Substitutions in a minibinder against a ciliate NADAR domain protein

The target was a NADAR domain-containing protein from Ciliophora.

Target sequence: MEDRKIIYFYGEPSPRVRDEDVYLNNYDLSGFKVGDQAYQSVEHYFQSEKYRGYPNANAEEIRKAVIDAIDADTSKKLARTYQDSDKQQSLNADHWHKWEERKDQVMRDAIEYKFAQNEELRKKLIETGDAVLIEDSPVDKYWGGAVEGSLNKLGNMLMEYREKARKEQA

Starting binder: SRRRRRRRRRREGGLSFSEILFAVLVGLNEAKKNNESPETAFKSLEPILIEAVEDYGDDEELMADIAKLLTEFVEENQ

In silico complex, binder last:
């Protein structure tokens, strides 16, 4: 029986992303706290974590600008300025290698913080049952699941958390 | 690297192109927070935009990146 529903979600408008599913995306401004620090979205947290331990003297300035960005798109753009520049110049390679090793767990942690601290969103996620959650990114093959050969890591992590949350609710 | 001798810093003590791009983004972020018109926002950015032109005016990639950010701001904040 192929009766599993597919739910598409994305941070930008898409023909098959319903308004009621937009909360699943990382740009959603469903804030949460980690220790004393508040984050406006999963994206703000994820992008700021790129600069934890960053070897340049302006690491804290970058983190603060990313965390304080007015929206998720701006937080990503701010974080990408030094990341992309370092990549182009082959600078700080050890830092960016360590980031590549950390990034999956950083995303899992962010998802948990978001949904553990936003009860209404957690209930909505549990109510998706066993639906397949797919990030409908037109280009991202690592996090997204819509392009052929994509890994759908974000959708998979949301489904992993959904199962954890359902068990804890019981 | 044999076609990139001018992609390095051109003046001692000046901002790198990534520092300029970051500063433009920070300024546009503040303008969004304050609900500023494009005219007001770009006036606040004049010092960094002048430095960008003076130091990197022949760097087509940086100028295009800056222009894209300014255009997006106009489209989103009119």
């Amino acid at each position: 029986m192929e009766d599993r529903k597919i739910i598409y979600f994305y941070g930008e408008p898409s023909p098959r992303v319903r308004d009621e599913d937009v909360y699943l995306n990382n740009y959603d401004l469903s804030g949460f706290k980690v220790g004393d620090q508040a984050y406006q979205s999963v994206e703000h947290y994820f992008q700021s974590e790129k600069y934890r331990g960053y070897p340049n003297a302006n690491a804290e300035e970058i983190r603060k600008a990313v965390i304080d960005a007015i929206d998720a798109d701006t937080s990503k753009k701010l974080a990408r300025t030094y990341q992309d520049s370092d990549k182009q110049q082959s600078l700080n390679a050890d830092h960016w290698h360590k980031w590549e090793e950390r990034k999956d767990q950083v995303m899992r942690d962010a998802i948990e913080y978001k949904f553990a601290q936003n009860e209404e969103l957690r209930k909505k996620l549990i109510e998706t049952g066993d639906a397949v959650l797919i990030e409908d990114s037109p280009v991202d093959k690592y996090w997204g699941g819509a392009v052929e050969g994509s890994l759908n890591k974000l959708g998979n992590m949301l489904m992993e958390y959904r199962e954890k949350a359902r068990k804890e609710q019981a | 690297s044999r076609r990139r001798r001018r992609r390095r810093r051109r003046r001692e003590g000046g901002l790198s192109f990534s520092e300029i791009l970051f500063a433009v983004l920070v300024g546009l972020n503040e303008a969004k927070k304050n609900n500023e018109s494009p005219e007001t926002a770009f006036k606040s950015l004049e010092p960094i935009l002048i430095e960008a032109v003076e130091d990197y005016g022949d760097d087509e990639e940086l100028m295009a990146d800056i222009a894209k950010l300014l255009t997006e701001f106009v489209e989103e904040n009119q």

All structures and outcomes here were predicted by computer, and none was measured in an experiment.

1. F17E/L25Y/E72Q ranked far below the starting design. In the binder, L25 on helix 1 had rested against target K77 and L78, E72 on helix 3 had formed a salt bridge with the same lysine, and F17 had made no steady contact. The variant could not be placed reliably on the target. A bulky tyrosine and a lost charge may both have disturbed the fit around K77, but their effects could not be separated.

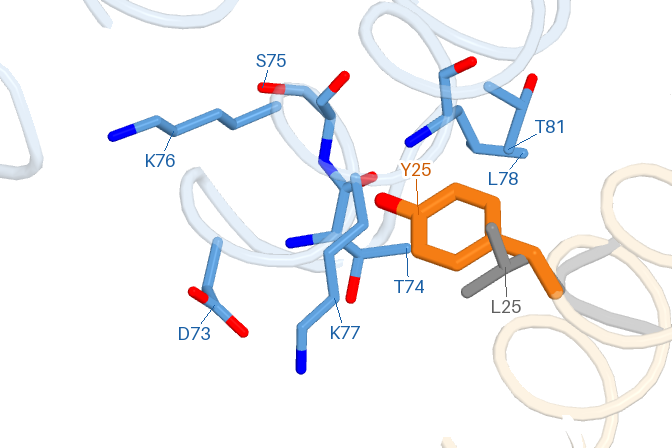
L25Y laid onto the earlier pose near target T74, K77 and L78, with the old side chain gray, the new one orange and target residues blue. In every panel, a dashed line is a polar contact in that particular model; the text follows the consensus of the predictions, so the two can differ.

2. L25Y/K32E underperformed the starting design by a wide margin in silico. Binder K32, on helix 1, had touched target I70 and hydrogen-bonded to T74. With its charge reversed and L25 enlarged, the binding mode became uncertain. The recurrence of L25Y cast suspicion on the tyrosine, although the loss of K32 could also have mattered.

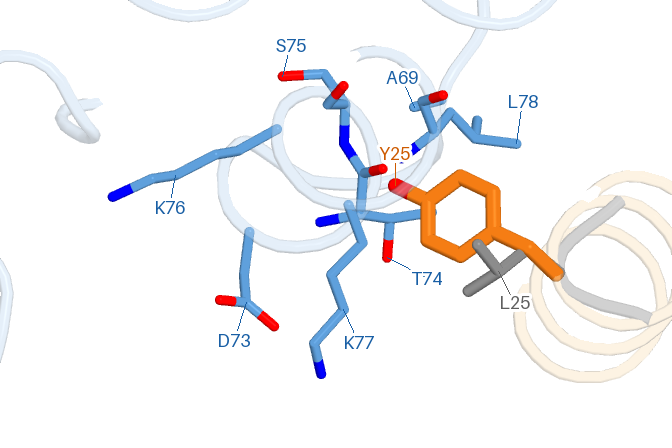
L25Y superimposed on the earlier pose, beside target T74, K77 and L78.

3. N29D/E30K was predicted to improve binding and became the best design so far. Binder D29, on helix 1, kept the asparagine's contacts with target A69, I70 and T74, including a modelled hydrogen bond to the I70 backbone. Position 30 had no steady contact before or after. Elsewhere, binder loop residue R8 gained a hydrogen bond to target Q88. The unchanged local contacts did not explain the gain, and neither substitution could be credited alone.

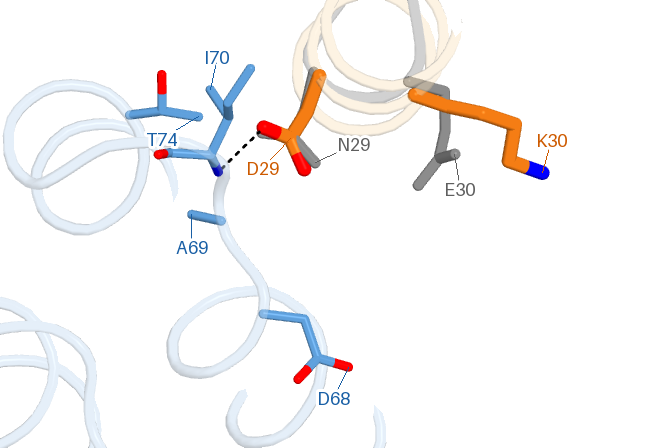
N29D/E30K with target D68, A69, I70 and T74.

4. L25Y/K33E ranked much lower than the trial 3 design. Binder K33, on helix 1, had lain against target I70 and donated a hydrogen bond to the D68 backbone, which a glutamate side chain would not normally do. No dependable arrangement of the complex emerged. Since L25Y had now fared badly with different companions, the simplest inference was that tyrosine fitted poorly against target K77 and L78.

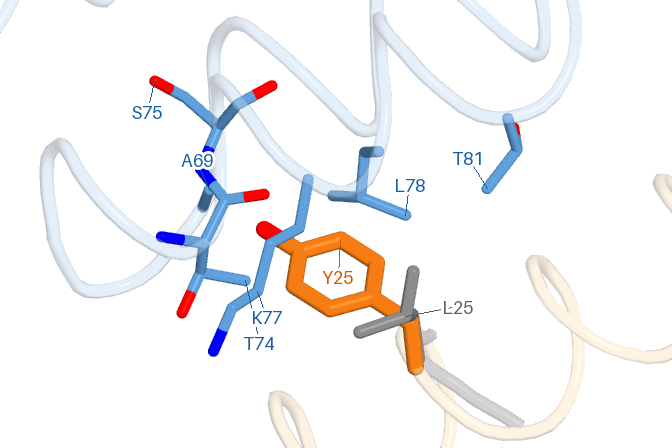
L25Y placed on the earlier pose, near target K77, L78 and T81.

5. R8N/E19Q/S44N left the ranking essentially unchanged and was not kept. Shortening binder R8 removed its contacts with target Q88 and Q89, including the hydrogen bond. On helix 1, Q19 only grazed target Y82, where E19 had packed, and position 44 on helix 2 remained without a steady contact. The lost interactions therefore appeared dispensable, which also made the R8 bond a doubtful explanation for trial 3.

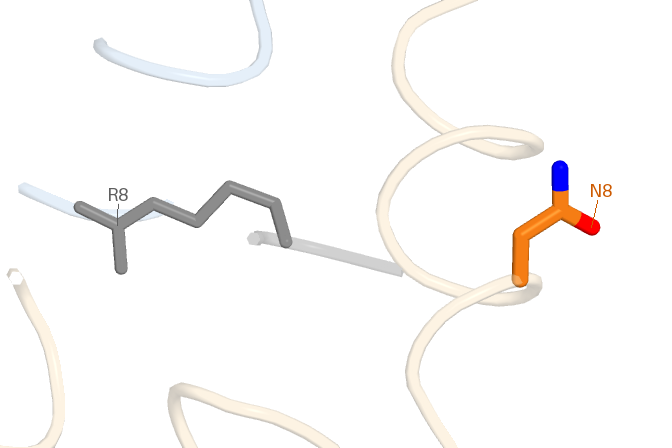
R8N with the old binder laid onto the new pose and no target residue near enough to draw.

6. R8H/F22A/L25S was predicted to impair binding severely. Binder F22, on helix 1, had nestled among target E61, I62, A65, L78 and Y82, sharing L78 with binder L25 one turn away. Alanine and serine stripped most of the nonpolar surface from this pair, and the binder's placement became unreliable. As R8 had been replaced without evident cost in trial 5, the loss of hydrophobic packing was the likelier cause.

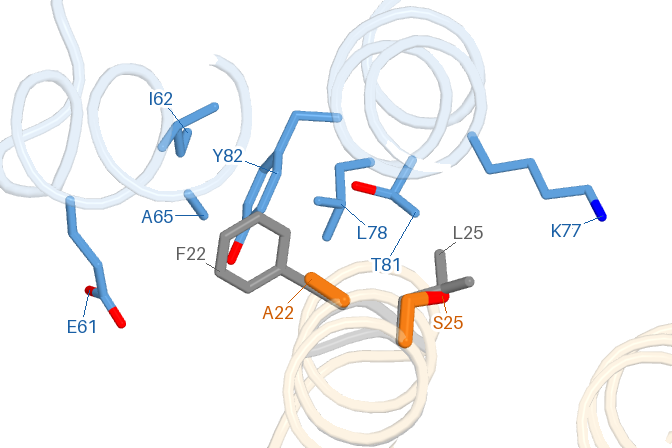
F22A/L25S overlaid on the earlier pose, facing target I62, A65, K77, L78 and Y82.

7. F17A/S18D/K68E outperformed the trial 3 design in silico and was carried forward as the best design so far. On binder helix 1, D18 kept the serine's contact with target Y82 and added a hydrogen bond to S85, plausibly because its carboxylate reached farther. Binder R7 gained packing against Y82 and a salt bridge with target D86, F22 gained contact with target T81, and R8 left Q88 and Q89. Binder positions 17 and 68 had no steady contacts in either design. S18D thus offered the most direct explanation, though it was not tested alone.

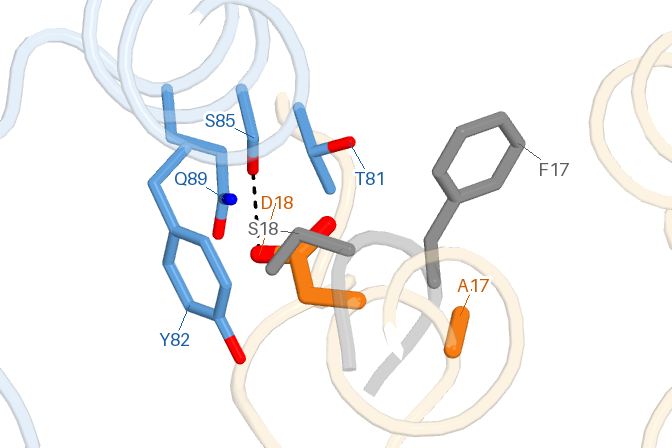
F17A/S18D near target T81, Y82, S85 and Q89.

8. With D29S/K33P, the ranking fell far below that of the trial 7 design. Binder S29 kept the hydrogen bond to the target I70 backbone but lost the packing against A69, I70 and T74. Binder P33 still touched I70 but gave up the bond to the D68 backbone, and proline may also have distorted helix 1. Farther along that helix, L21 lost target T81 and F22 lost target E61. A new salt bridge from binder K32 to target D71 evidently did not compensate.

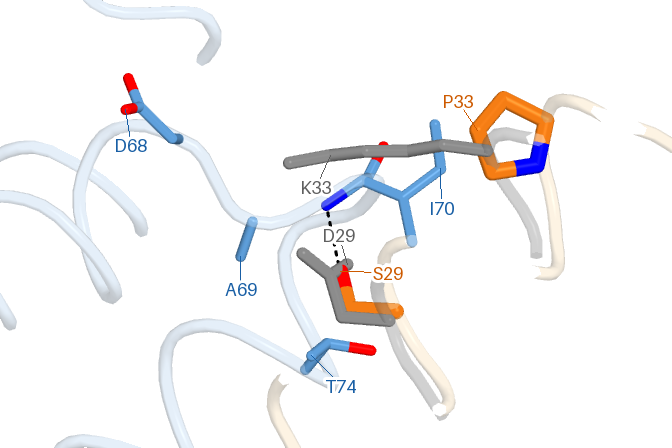
D29S/K33P beside target D68, A69, I70 and T74.

9. R4A/E19Q ranked level with the best design so far and was not adopted. Binder loop residue R4 lost a glancing contact with target Q89, while Q19 brushed target Y82 as lightly as E19 had. Binder D18 gained packing against target S85 without a clear benefit. Positions 4 and 19 seemed peripheral, in agreement with the earlier tolerance of E19Q.

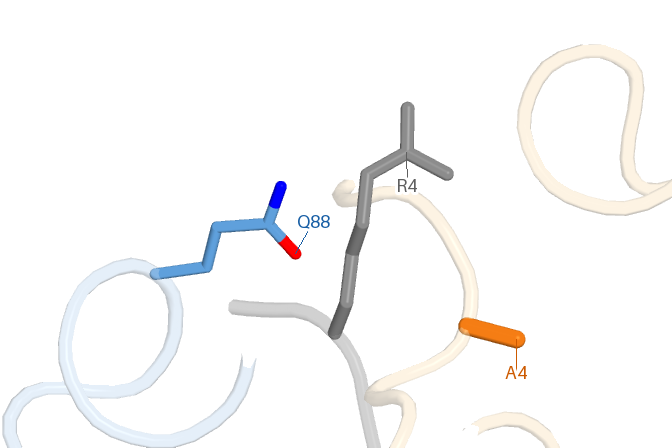
R4A in the vicinity of target Q88.

10. R7T/F22M/L69A underperformed heavily in silico. The substitutions removed the binder arginine paired with target D86, the aromatic ring seated among target I62, L78 and Y82, and the helix 3 leucine lying against target K77. The prediction yielded no trustworthy binding mode. Flexible methionine may have been a poor replacement for a flat, rigid ring despite being hydrophobic, but any of these losses could have contributed.

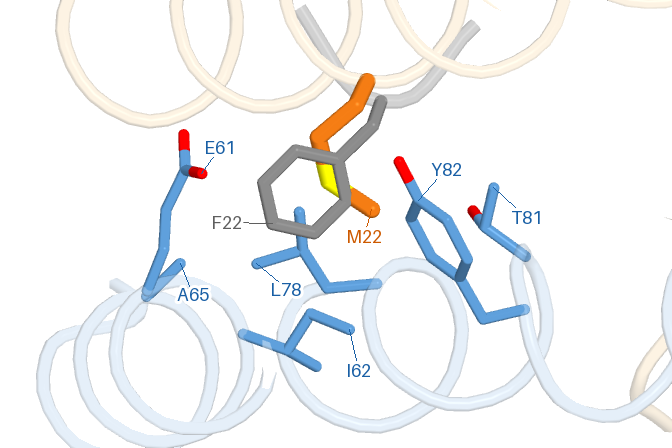
F22M set onto the earlier pose, among target I62, A65, L78, T81 and Y82.

11. R5Y/L69Y made no appreciable difference to predicted binding, so the trial 7 design was retained. In the binder loop, Y5 skimmed target Q89 just as R5 had, and on helix 3, Y69 took over the leucine's contact with target K77. Position 69 apparently had room for an aromatic ring but gained nothing obvious from it.

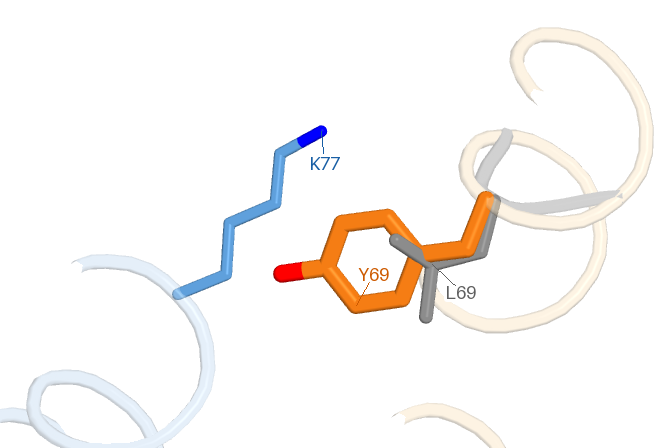
L69Y next to target K77.

12. For R7E/L25Y, the prediction was a large loss of binding. Binder R7 had lain against target Y82 and paired with D86, so a glutamate there would be expected to repel its former partner. The variant had no well-defined position on the target. Because every earlier variant carrying L25Y had also ranked far lower, the cost of the charge reversal itself remained unknown.

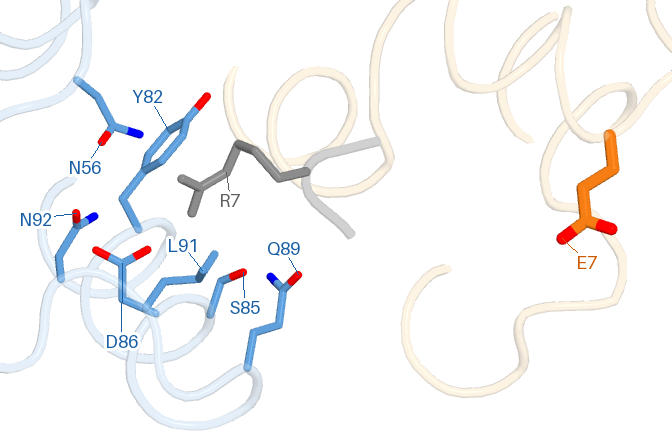
R7E laid onto the earlier pose, near target Y82, S85, D86 and Q89.

13. R4N/E19L/D29V ranked far beneath the best design so far. Binder R4 and E19 had made only marginal contacts, whereas D29 had fitted against target A69, I70 and T74. The complex could no longer be modelled with confidence. Valine cannot hydrogen-bond through its side chain, and its branched shape is less favorable in a helix, making D29V the leading suspect, although the other substitutions were not excluded.

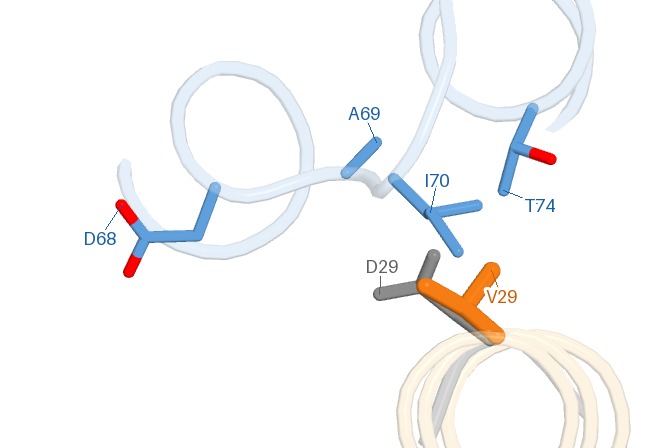
D29V superimposed on the earlier pose, beside target A69, I70 and T74.

14. F22Y/D29N was predicted to weaken binding sharply. Binder F22 had been surrounded by target E61, I62, A65, L78, T81 and Y82, and the variant found no convincing placement. Asparagine at position 29 had made the same contacts as aspartate in the starting design, so the reversion alone seemed unlikely to explain so large a drop. More probably, the largely nonpolar site around F22 could not accommodate an added hydroxyl.

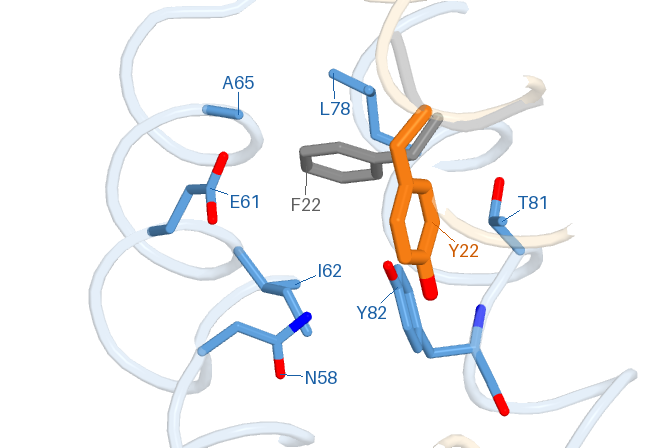
F22Y overlaid on the earlier pose, among target E61, I62, A65, L78 and Y82.

15. R5W/D29K/E72R greatly underperformed the best design so far in silico. Binder E72 had formed a salt bridge with target K77, and arginine would instead bring like charges together. Lysine at binder position 29 put a long, positive side chain where a short one had met the target's I70 loop. Either could explain why the binder's orientation became uncertain. R5W seemed less likely to be responsible, since that position only grazed target Q89 and had accepted tyrosine.

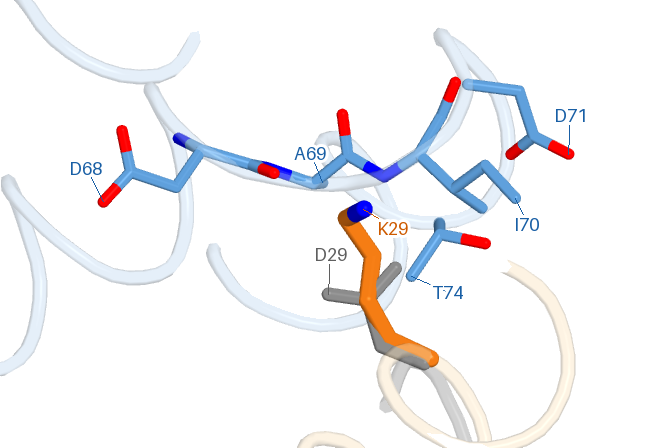
D29K placed on the earlier pose, near target D68, I70, D71 and T74.

The best design overall came from trial 7. It carried F17A/S18D/N29D/E30K/K68E, ranked higher than the starting design and had a confidently predicted interface.

Final binder: SRRRRRRRRRREGGLSADEILFAVLVGLDKAKKNNESPETAFKSLEPILIEAVEDYGDDEELMADIAELLTEFVEENQ

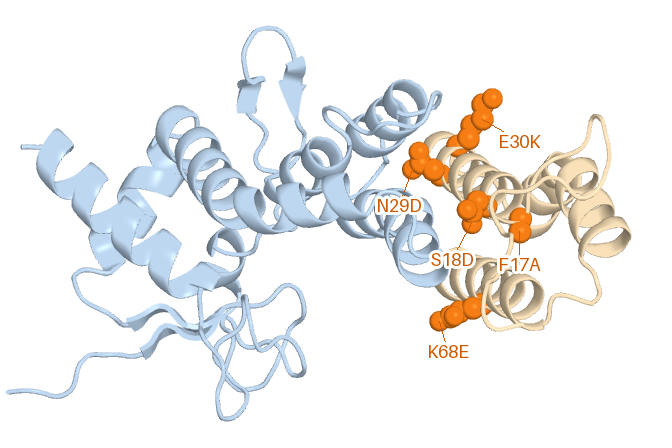
The whole final complex, with the target pale blue, the binder pale orange and side chains that differ from the start as orange spheres.

The predictions favored a binder whose helix 1 presented a hydrophobic center: F22 among target I62, A65, L78 and Y82, L25 against target K77 and L78, and L21 against target T81. Every variant with alanine, methionine or tyrosine at position 22, or serine or tyrosine at position 25, ranked far lower. These always came with other substitutions, so the preference for phenylalanine and leucine was an inference from the pattern.

Polar contacts flanked this center. At the target's I70 loop, the favored binder had a short aspartate at position 29, with asparagine workable in the starting design, and lysines at 32 and 33. At the other end, it offered D18 to target S85 and R7 to target D86, while on helix 3, E72 paired with target K77 and either leucine or tyrosine served at 69. The predictions argued against reversing the charges at binder positions 7, 29, 32, 33 and 72, against serine or valine at 29 and against proline at 33, though none of these was isolated. Binder positions 4, 5, 8, 19 and 44 each tolerated a substitution and appeared to offer the most freedom.